The target is a DNA-binding MarR family transcriptional regulator from Gordonia.

Target sequence: MPSTDIDESVRATSDVLFRFLDTLACQQSARTADSLAATDLTLSQLRMLFVLHRENESVPVNTLADAVGLSLAAAGRGVDRLVGLEFVDRREDPDDRRVKRLSLTDEGRALLDQQFTQHSDDLTGVVAELPEDLRDTFRCTLSDVLSHLSPEKVTS

Starting minibinder: GPSEKEIIQFPIFWSYASHLAEREIRELAERVGSPEELARLAEELRRKLRAEALDFFREEIPPYFPQ

Modelled complex:
């Protein structure tokens, strides 16, 4: 029965994690509805914006499709939508005019940067309101989890 | 390792997915007369969103899930 005990611990831990995320999301709901909700994006389109935000250079459409797990046709339709909303710029590759390359516009970057700032501030606020002992335990436990998941990150 | 902006992407994704689910549930409530059927559809939708969130976390932030 050892596997049964481990399975229950995994389920209980996962449930607490999702409940924590739900708590953060409730604090975000009004602000999310103000800016991001007005876009009416699909989840795949939001993922495309995250991918483009991480890239320092423009990205070909097929690379974006692979990154978000869509067919080229579905990614193309999503890109058309994002270009129409003025969040994504589409230009011909200067070395191969048959290749279309994608990058964030100033508007698309501002949309995401605003969300990053809002969510970061809200998370900081939740942490700041914790009793000191609980906050310290939380930090140490999270540090231990991160060390286990990615050993090279421990050295920083 | 992942930057603070990379880490915060998941709460943003989760918050927006929750918003879409709540909107879809409100739209379903306009068409579905049975409270029992609405509750079932809502639970199914929430389950699907959790699965998508786990996939996003695994695919977009791999340093937190060693192979």
């Amino acid at each position: 029965m050892p596997s049964t005990d481990i399975d229950e611990s995994v389920r209980a831990t996962s449930d607490v994690l999702f409940r924590f995320l739900d708590t953060l999301a409730c604090q975000q709901s009004a602000r999310t509805a103000d800016s991001l909700a007005a876009t009416d994006l699909t989840l795949s389109q939001l993922r495309m914006l995250f991918v483009l935000h991480r890239e320092n250079e423009s990205v070909p459409v097929n690379t974006l499709a692979d990154a978000v797990g869509l067919s080229l046709a579905a990614a193309g339709r999503g890109v058309d939508r994002l270009v129409g909303l003025e969040f994504v710029d589409r230009r011909e590759d200067p070395d191969d005019r048959r290749v279309k390359r994608l990058s964030l516009t100033d508007e698309g970057r501002a949309l995401l940067d605003q969300q990053f700032t809002q969510h970061s501030d809200d998370l900081t606020g939740v942490v700041a309101e914790l009793p000191e002992d609980l906050r310290d335990t939380f930090r140490c436990t999270l540090s231990d989890v991160l060390s286990h998941l990615s050993p090279e990150k421990v050295t920083s | 390792g992942p930057s603070e902006k990379e880490i915060i992407q998941f709460p943003i994704f989760w918050s927006y997915a929750s918003h879409l689910a709540e909107r879809e549930i409100r739209e379903l409530a306009e068409r579905v007369g049975s409270p029992e059927e609405l509750a079932r559809l809502a639970e199914e939708l929430r389950r699907k969103l959790r699965a998508e969130a786990l996939d996003f976390f695994r695919e977009e932030i791999p340093p937190y899930f060693p192979q």

Every structure and binding outcome here is a computed estimate, and none has been measured.

Is the pair of binder replacements I12L/L20Y bad news for binding?

Prediction: yes, binding suffers badly. In the starting design, I12 nestles among target F50, Q115, F116 and H119, while L20 rests on target L43. The variant cannot be placed reliably on the target, and either replacement could be responsible. The start remains the running best.

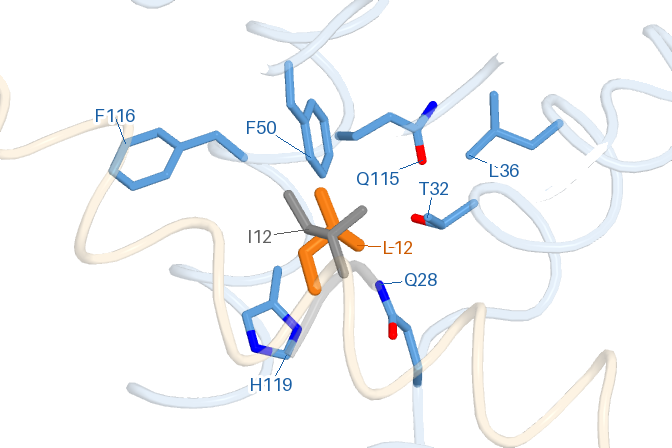
I12L near target F50, F116 and H119, with the old side chain gray, the new one orange and target residues blue. Each close-up shows one of several predicted models, with close polar atoms joined by dashes; the text goes by what most predictions agree on, which may be fewer bonds.

Can Y64H be regarded as beneficial for engaging the target?

Prediction: no, it is inconsequential. Y64, on the binder's second helix, only grazes target L149, and histidine finds no lasting contact, so there seems little to lose.

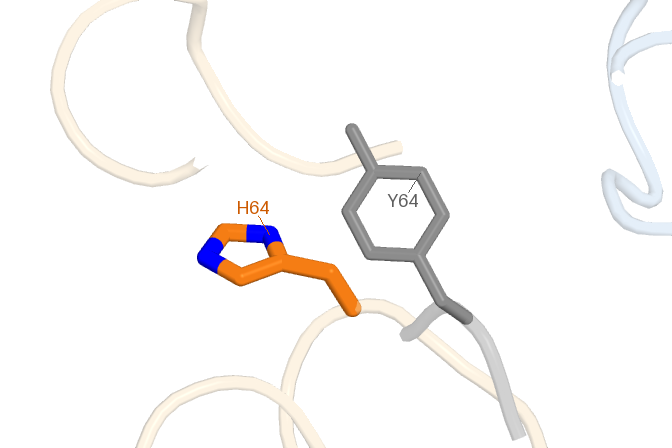
Y64H, with the old binder laid onto the new pose and no target residue close enough to draw.

True or false: L49M strengthens binding to the target?

Prediction: false, binding is essentially unchanged. L49, also on the second helix, just brushes target L43, and the more flexible methionine gains no steady hold there.

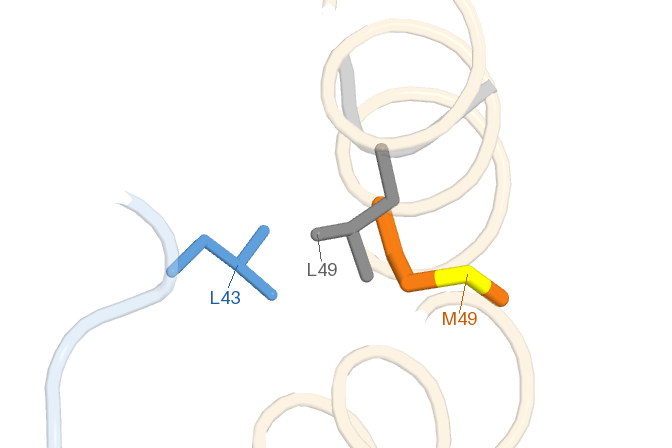
L49M beside target L43.

Does A17G/R50K spell trouble for binding?

Prediction: no, it is neutral news. Removing alanine's methyl group leaves binder position 17 only faintly touching target L43. Lysine keeps arginine's positive charge and its contact with target F18.

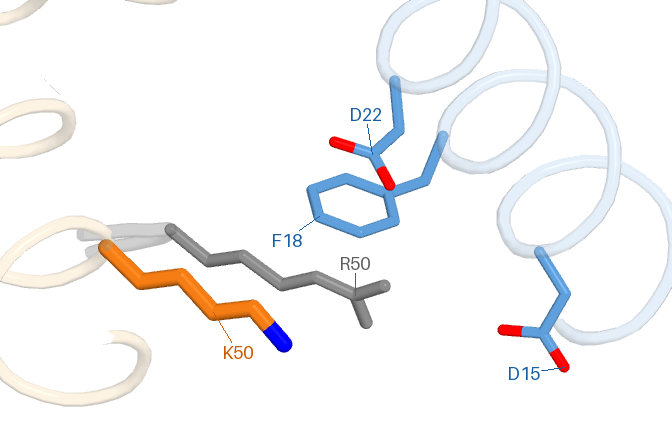
R50K near target D15, F18 and D22.

Does I8V/F65D help the binder engage its target?

Prediction: no, it makes little difference. I8 lies against target F116, H119 and S120, whereas the shorter valine keeps only F116. Position 65, in the binder's tail, has no stable partner as either phenylalanine or aspartate.

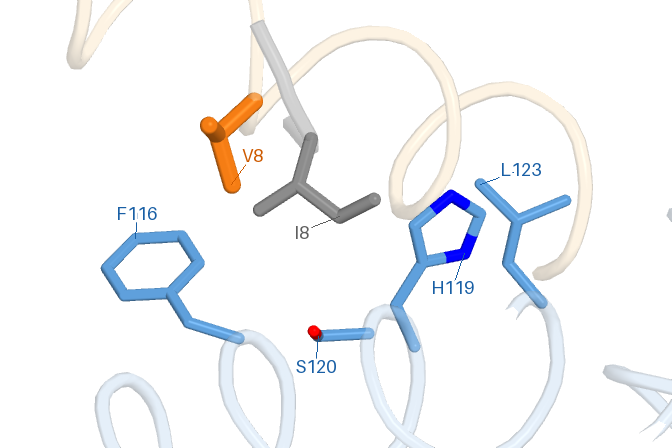
I8V near target F116, H119 and S120.

True or false: I12H/R23N tightens binding?

Prediction: false, binding gets much weaker, and no dependable bound arrangement emerges. Histidine brings a polar ring to the spot where I12 meets target F50 and F116, and neutral asparagine cannot reproduce R23's salt bridge with target D40. Either change could plausibly hurt.

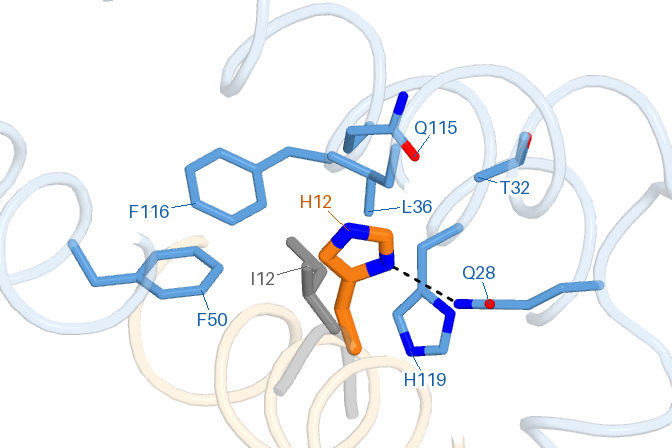
I12H near target F50, Q115, F116 and H119.

Is Y16R bad news for binding?

Prediction: yes, binding suffers. Y16, on the first helix, sits against target L36, L41 and L46 and hydrogen bonds to the L41 backbone. Arginine keeps all this and adds target L43, but a charge among leucines may carry a cost. Elsewhere, binder H19 leaves target A37 and binder L54 leaves target F18, although binder K5 gains a salt bridge with target D113.

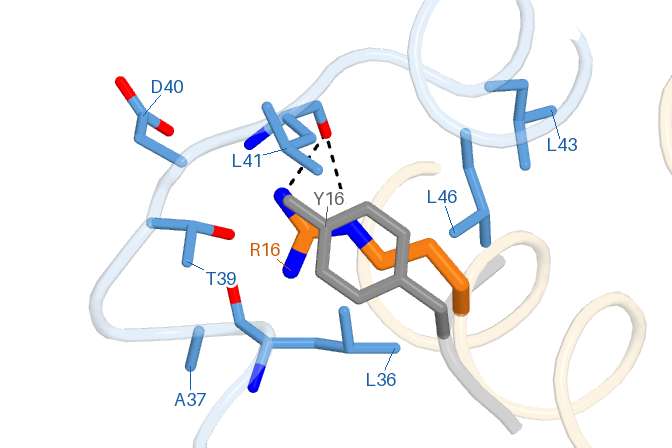
Y16R among target L36, L41, L43 and L46.

Can Y64F be counted as a benefit to binding?

Prediction: no, it is inconsequential. Without the hydroxyl, the ring settles against target L149, which tyrosine only skims. The closer contact brings no clear advantage, and the start is still the running best.

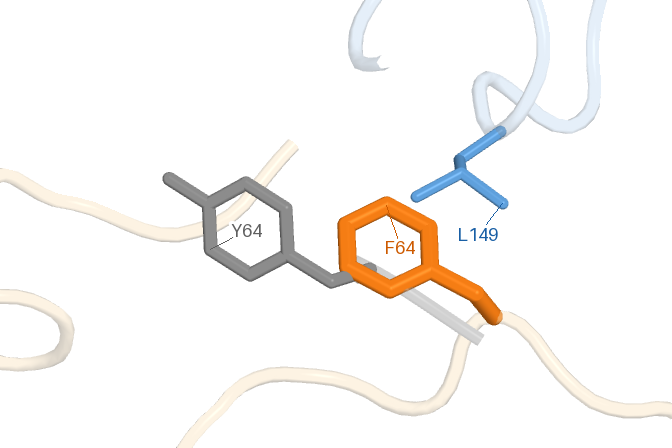
Y64F beside target L149, with the old binder laid onto the new pose.

True or false: Y16H/P62L strengthens binding?

Prediction: true, binding improves. The smaller histidine gives up packing against target L41 but keeps the hydrogen bond to its backbone, along with contacts to target L36 and L46. Leucine at 62 reaches target L149, where proline has no steady partner. Binder H19 also gains hydrogen bonds to target D40 and the A37 backbone, and binder R23 now lies against D40. Credit cannot be divided between the replacements, and both join the running best.

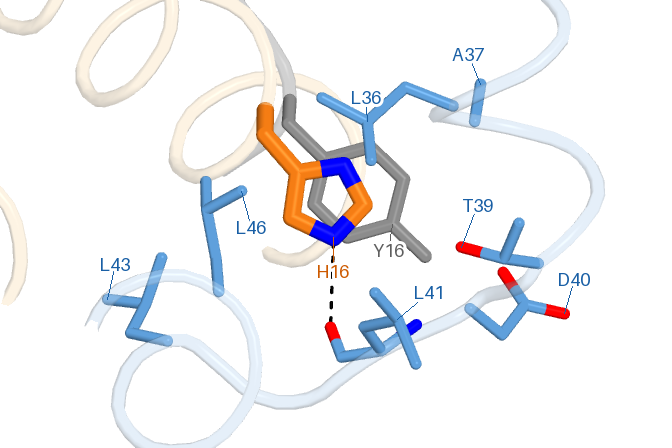
Y16H among target L36, L41 and L46.

Is S18F/L62V a setback for binding?

Prediction: no, it is neutral. Serine at binder position 18 hardly reaches target A25, while phenylalanine spreads over target D22, A25 and C26. Valine at 62 loses target L149. The gain and loss may cancel, or both may matter little.

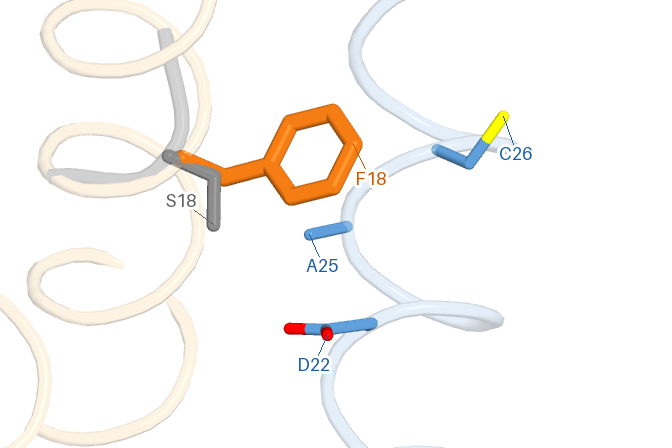
S18F beside target D22, A25 and C26.

Is L20Y/R50Q beneficial for engaging the target?

Prediction: no, it is detrimental. In the running best, L20 fits against target D40, T42 and L43, but tyrosine merely brushes target L41 and T42. Glutamine at 50 picks up target F18, which arginine no longer steadily touches, so position 20 is the likelier cause.

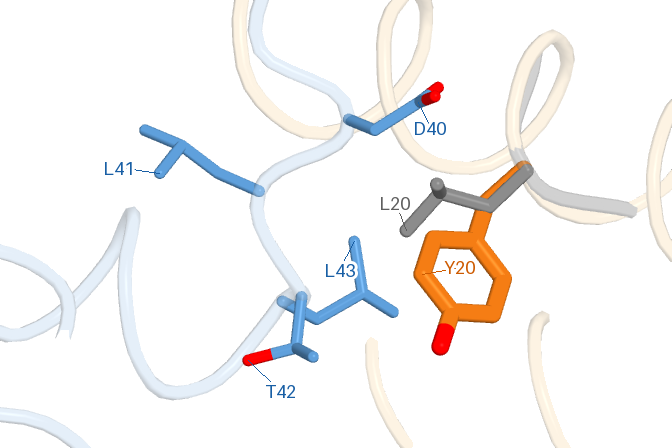
L20Y beside target D40, L41, T42 and L43.

True or false: L20F/F56I improves binding?

Prediction: false, binding gets far weaker. Phenylalanine at 20 retains only a glancing contact with target D40. F56 covers target R47 and F50, but isoleucine keeps just R47. Binder H19 loses its hydrogen bonds too, and a new salt bridge from binder K5 to target D113 apparently cannot compensate.

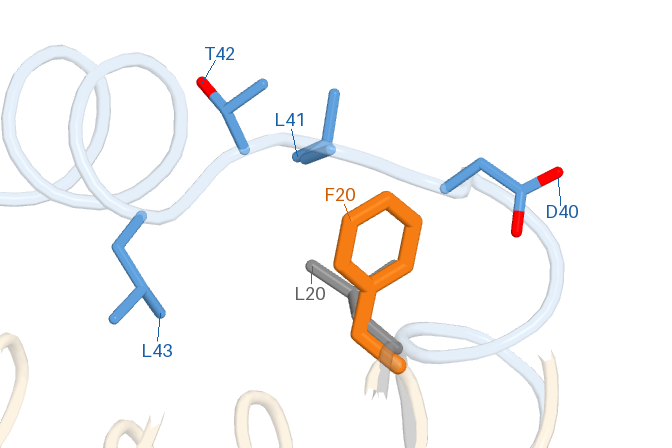
L20F beside target D40, T42 and L43.

Is F10D/F56Y bad news for binding?

Prediction: yes, binding suffers severely, with no trustworthy complex to inspect. Aspartate puts a charge where F10 meets the hydrophobic target L21, and tyrosine adds a hydroxyl to the ring lying on target R47 and F50. The first is chemically more drastic, but their effects cannot be separated.

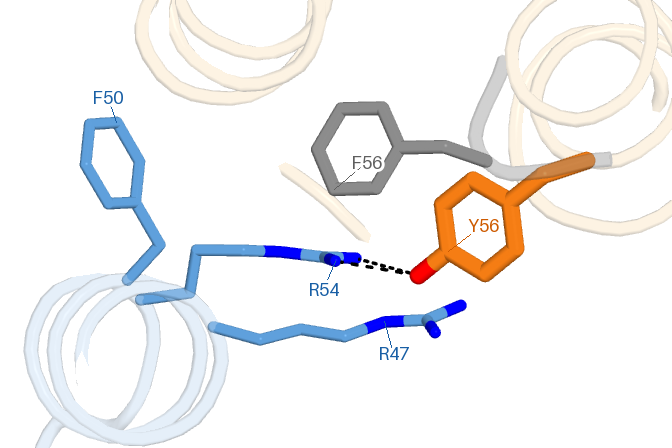
F56Y near target R47, F50 and R54.

Can S15Y/H19D be regarded as helpful for binding?

Prediction: no, it is highly detrimental, and the binder's placement becomes uncertain. Tyrosine adds bulk where S15 lightly touches target A25, Q28 and H119. H19 hydrogen bonds to target D40 and the A37 backbone, so an aspartate in its place may be repelled by D40.

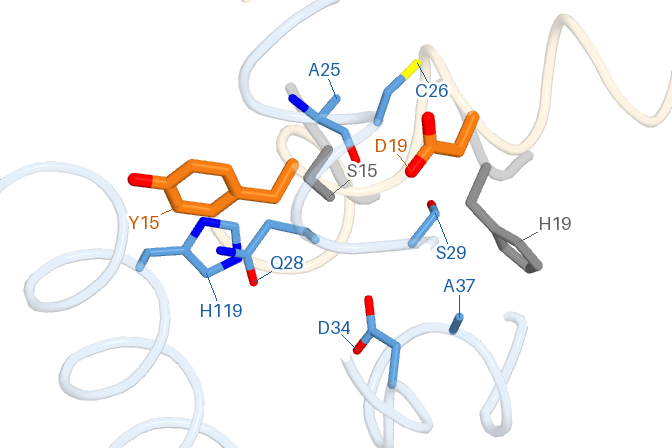
S15Y/H19D laid onto the earlier design's pose, near target A25, Q28, A37 and H119.

True or false: W14Y/H16R strengthens binding?

Prediction: false, binding is essentially unchanged. Tyrosine keeps tryptophan's contacts with target F18 and L21, adds target D22 and A25, and hydrogen bonds to D22 instead of the L21 backbone. Arginine preserves the bond to the target L41 backbone and touches more of the surrounding surface, while binder H19 loses its hydrogen bonds. Since Y16R fares worse on its own, W14Y may be offsetting a cost.

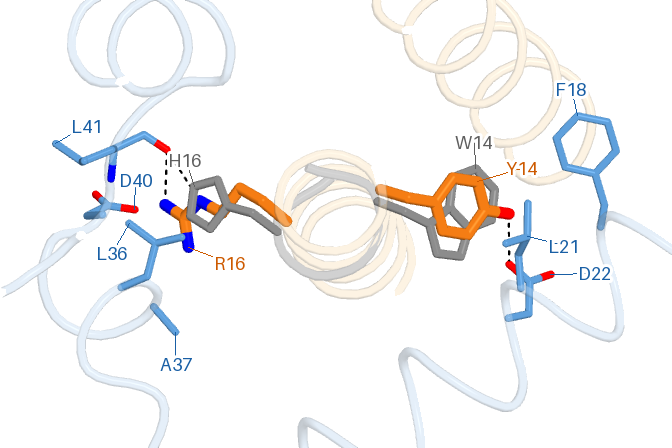
W14Y/H16R near target F18, L21, D22, L36 and L41.

Does S15Y/L20Q spell trouble for binding?

Prediction: yes, binding suffers. Tyrosine makes fuller contact than serine with target A25, Q28 and H119, so a ring can apparently fit. Glutamine trades leucine's packing against target D40, T42 and L43 for a hydrogen bond to the L41 backbone. That trade and the loss of binder H19's hydrogen bonds may explain the decline, despite binder Q67 reaching target S150.

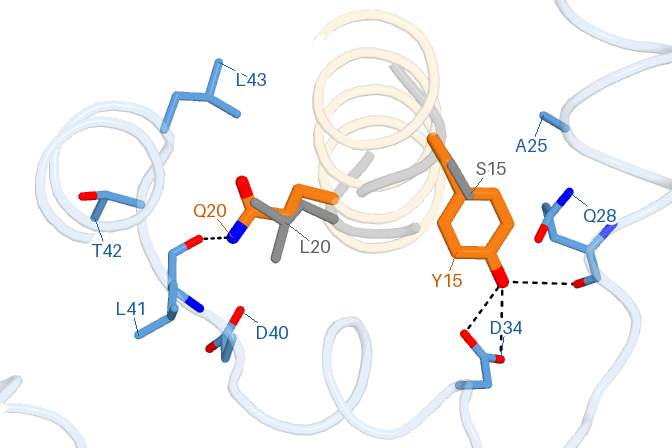
S15Y/L20Q near target A25, Q28, L41 and L43.

Does I8L/Y64L benefit engagement of the target?

Prediction: yes, it is beneficial. Leucine at 8 meets target F116, H119 and S120 just as isoleucine does, while position 64 loses a faint touch on target K153. Binder K5 gains a salt bridge with target D113, but binder L62 and F65 let go of target L149 and L146, respectively. These contacts do not clearly explain the gain. Both replacements enter the running best alongside Y16H/P62L.

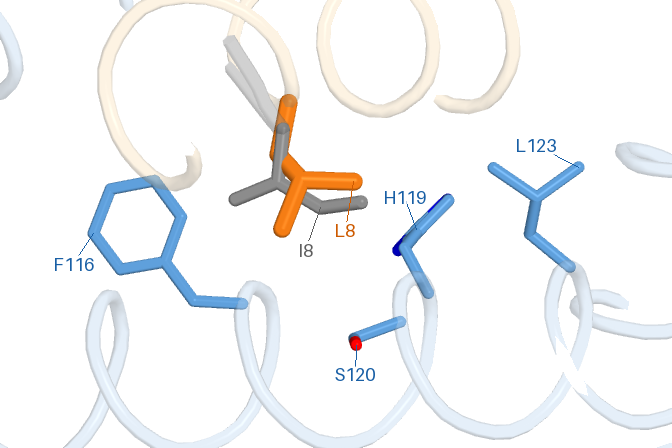
I8L near target F116, H119 and S120.

True or false: L49Y tightens binding?

Prediction: true, binding improves. Leucine has no lasting target contact in the running best, whereas tyrosine rests on target L43. Its long, rigid ring probably spans a gap that leucine and methionine do not reliably fill. The backbone of binder F65 also gains a hydrogen bond to target S150. L49Y is carried forward.

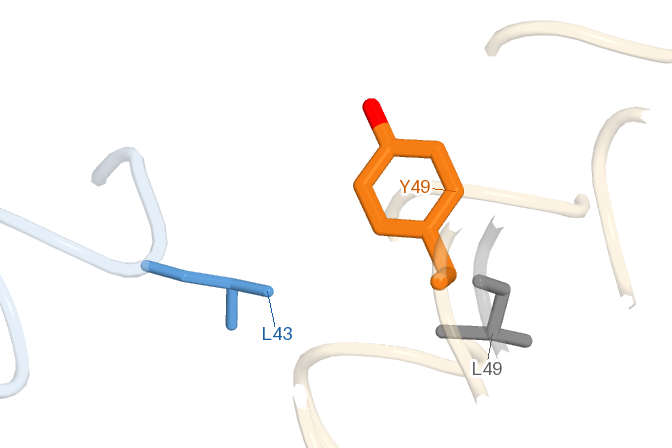
L49Y beside target L43.

Is F10W/I12Y bad news for binding?

Prediction: yes, binding suffers greatly. Tryptophan only skims target L21, where phenylalanine sits firmly. Tyrosine keeps I12's partners and adds target L46 and L112, yet binder H16 loses target L36, and binder H19 and F65 lose their hydrogen bonds to target A37 and S150. The larger rings may nudge the binder out of its seat.

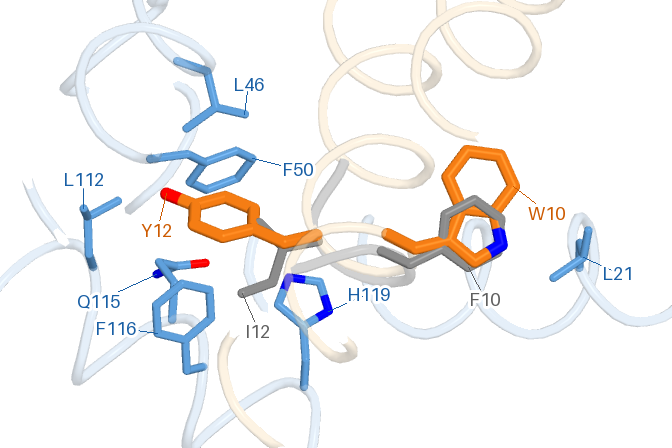
F10W/I12Y near target L21, L46, F50 and F116.

The best design overall carries I8L/Y16H/L49Y/P62L/Y64L. It is predicted to bind far better than the start, with a confidently modelled interface.

Final sequence: GPSEKEILQFPIFWSHASHLAEREIRELAERVGSPEELARLAEELRRKYRAEALDFFREEILPLFPQ

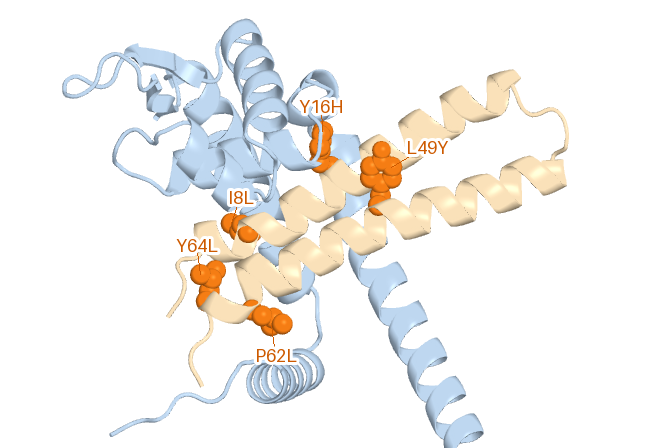
The final complex, with the target pale blue, the binder pale orange and side chains that differ from the start as orange spheres.

For this target, the predictions favor a largely hydrophobic first helix with carefully sized side chains. Binder L8 and I12 cover the patch around target F116 and H119, F10 and W14 meet target L21, and F13 lies across target L43, L46, R47 and F50. Position 16 suits a compact ring such as histidine that can hydrogen bond to the target L41 backbone, and position 20 suits leucine against target T42 and L43.

On the second helix, they favor aromatic rings: F56 on target R47 and F50, and Y49 on target L43, the only predicted gain traced to a single replacement. Polar contacts complete the modelled interface, with binder H19 bonding to the target A37 backbone and binder K5, R23 and E60 pairing with target D113, D40 and R47, respectively. Binder position 64 appears tolerant.

The predictions discourage swapping binder I12 for leucine, histidine or tyrosine, putting a ring or glutamine at 20, placing aspartate at 10 or 19, enlarging F10, and altering F56. Each of those warnings comes from paired replacements, so individual blame is uncertain; only Y16R is predicted to weaken binding when tried alone. Touching more of the target is not enough, and a larger side chain seems to pay off only when the rest of the interface stays in place.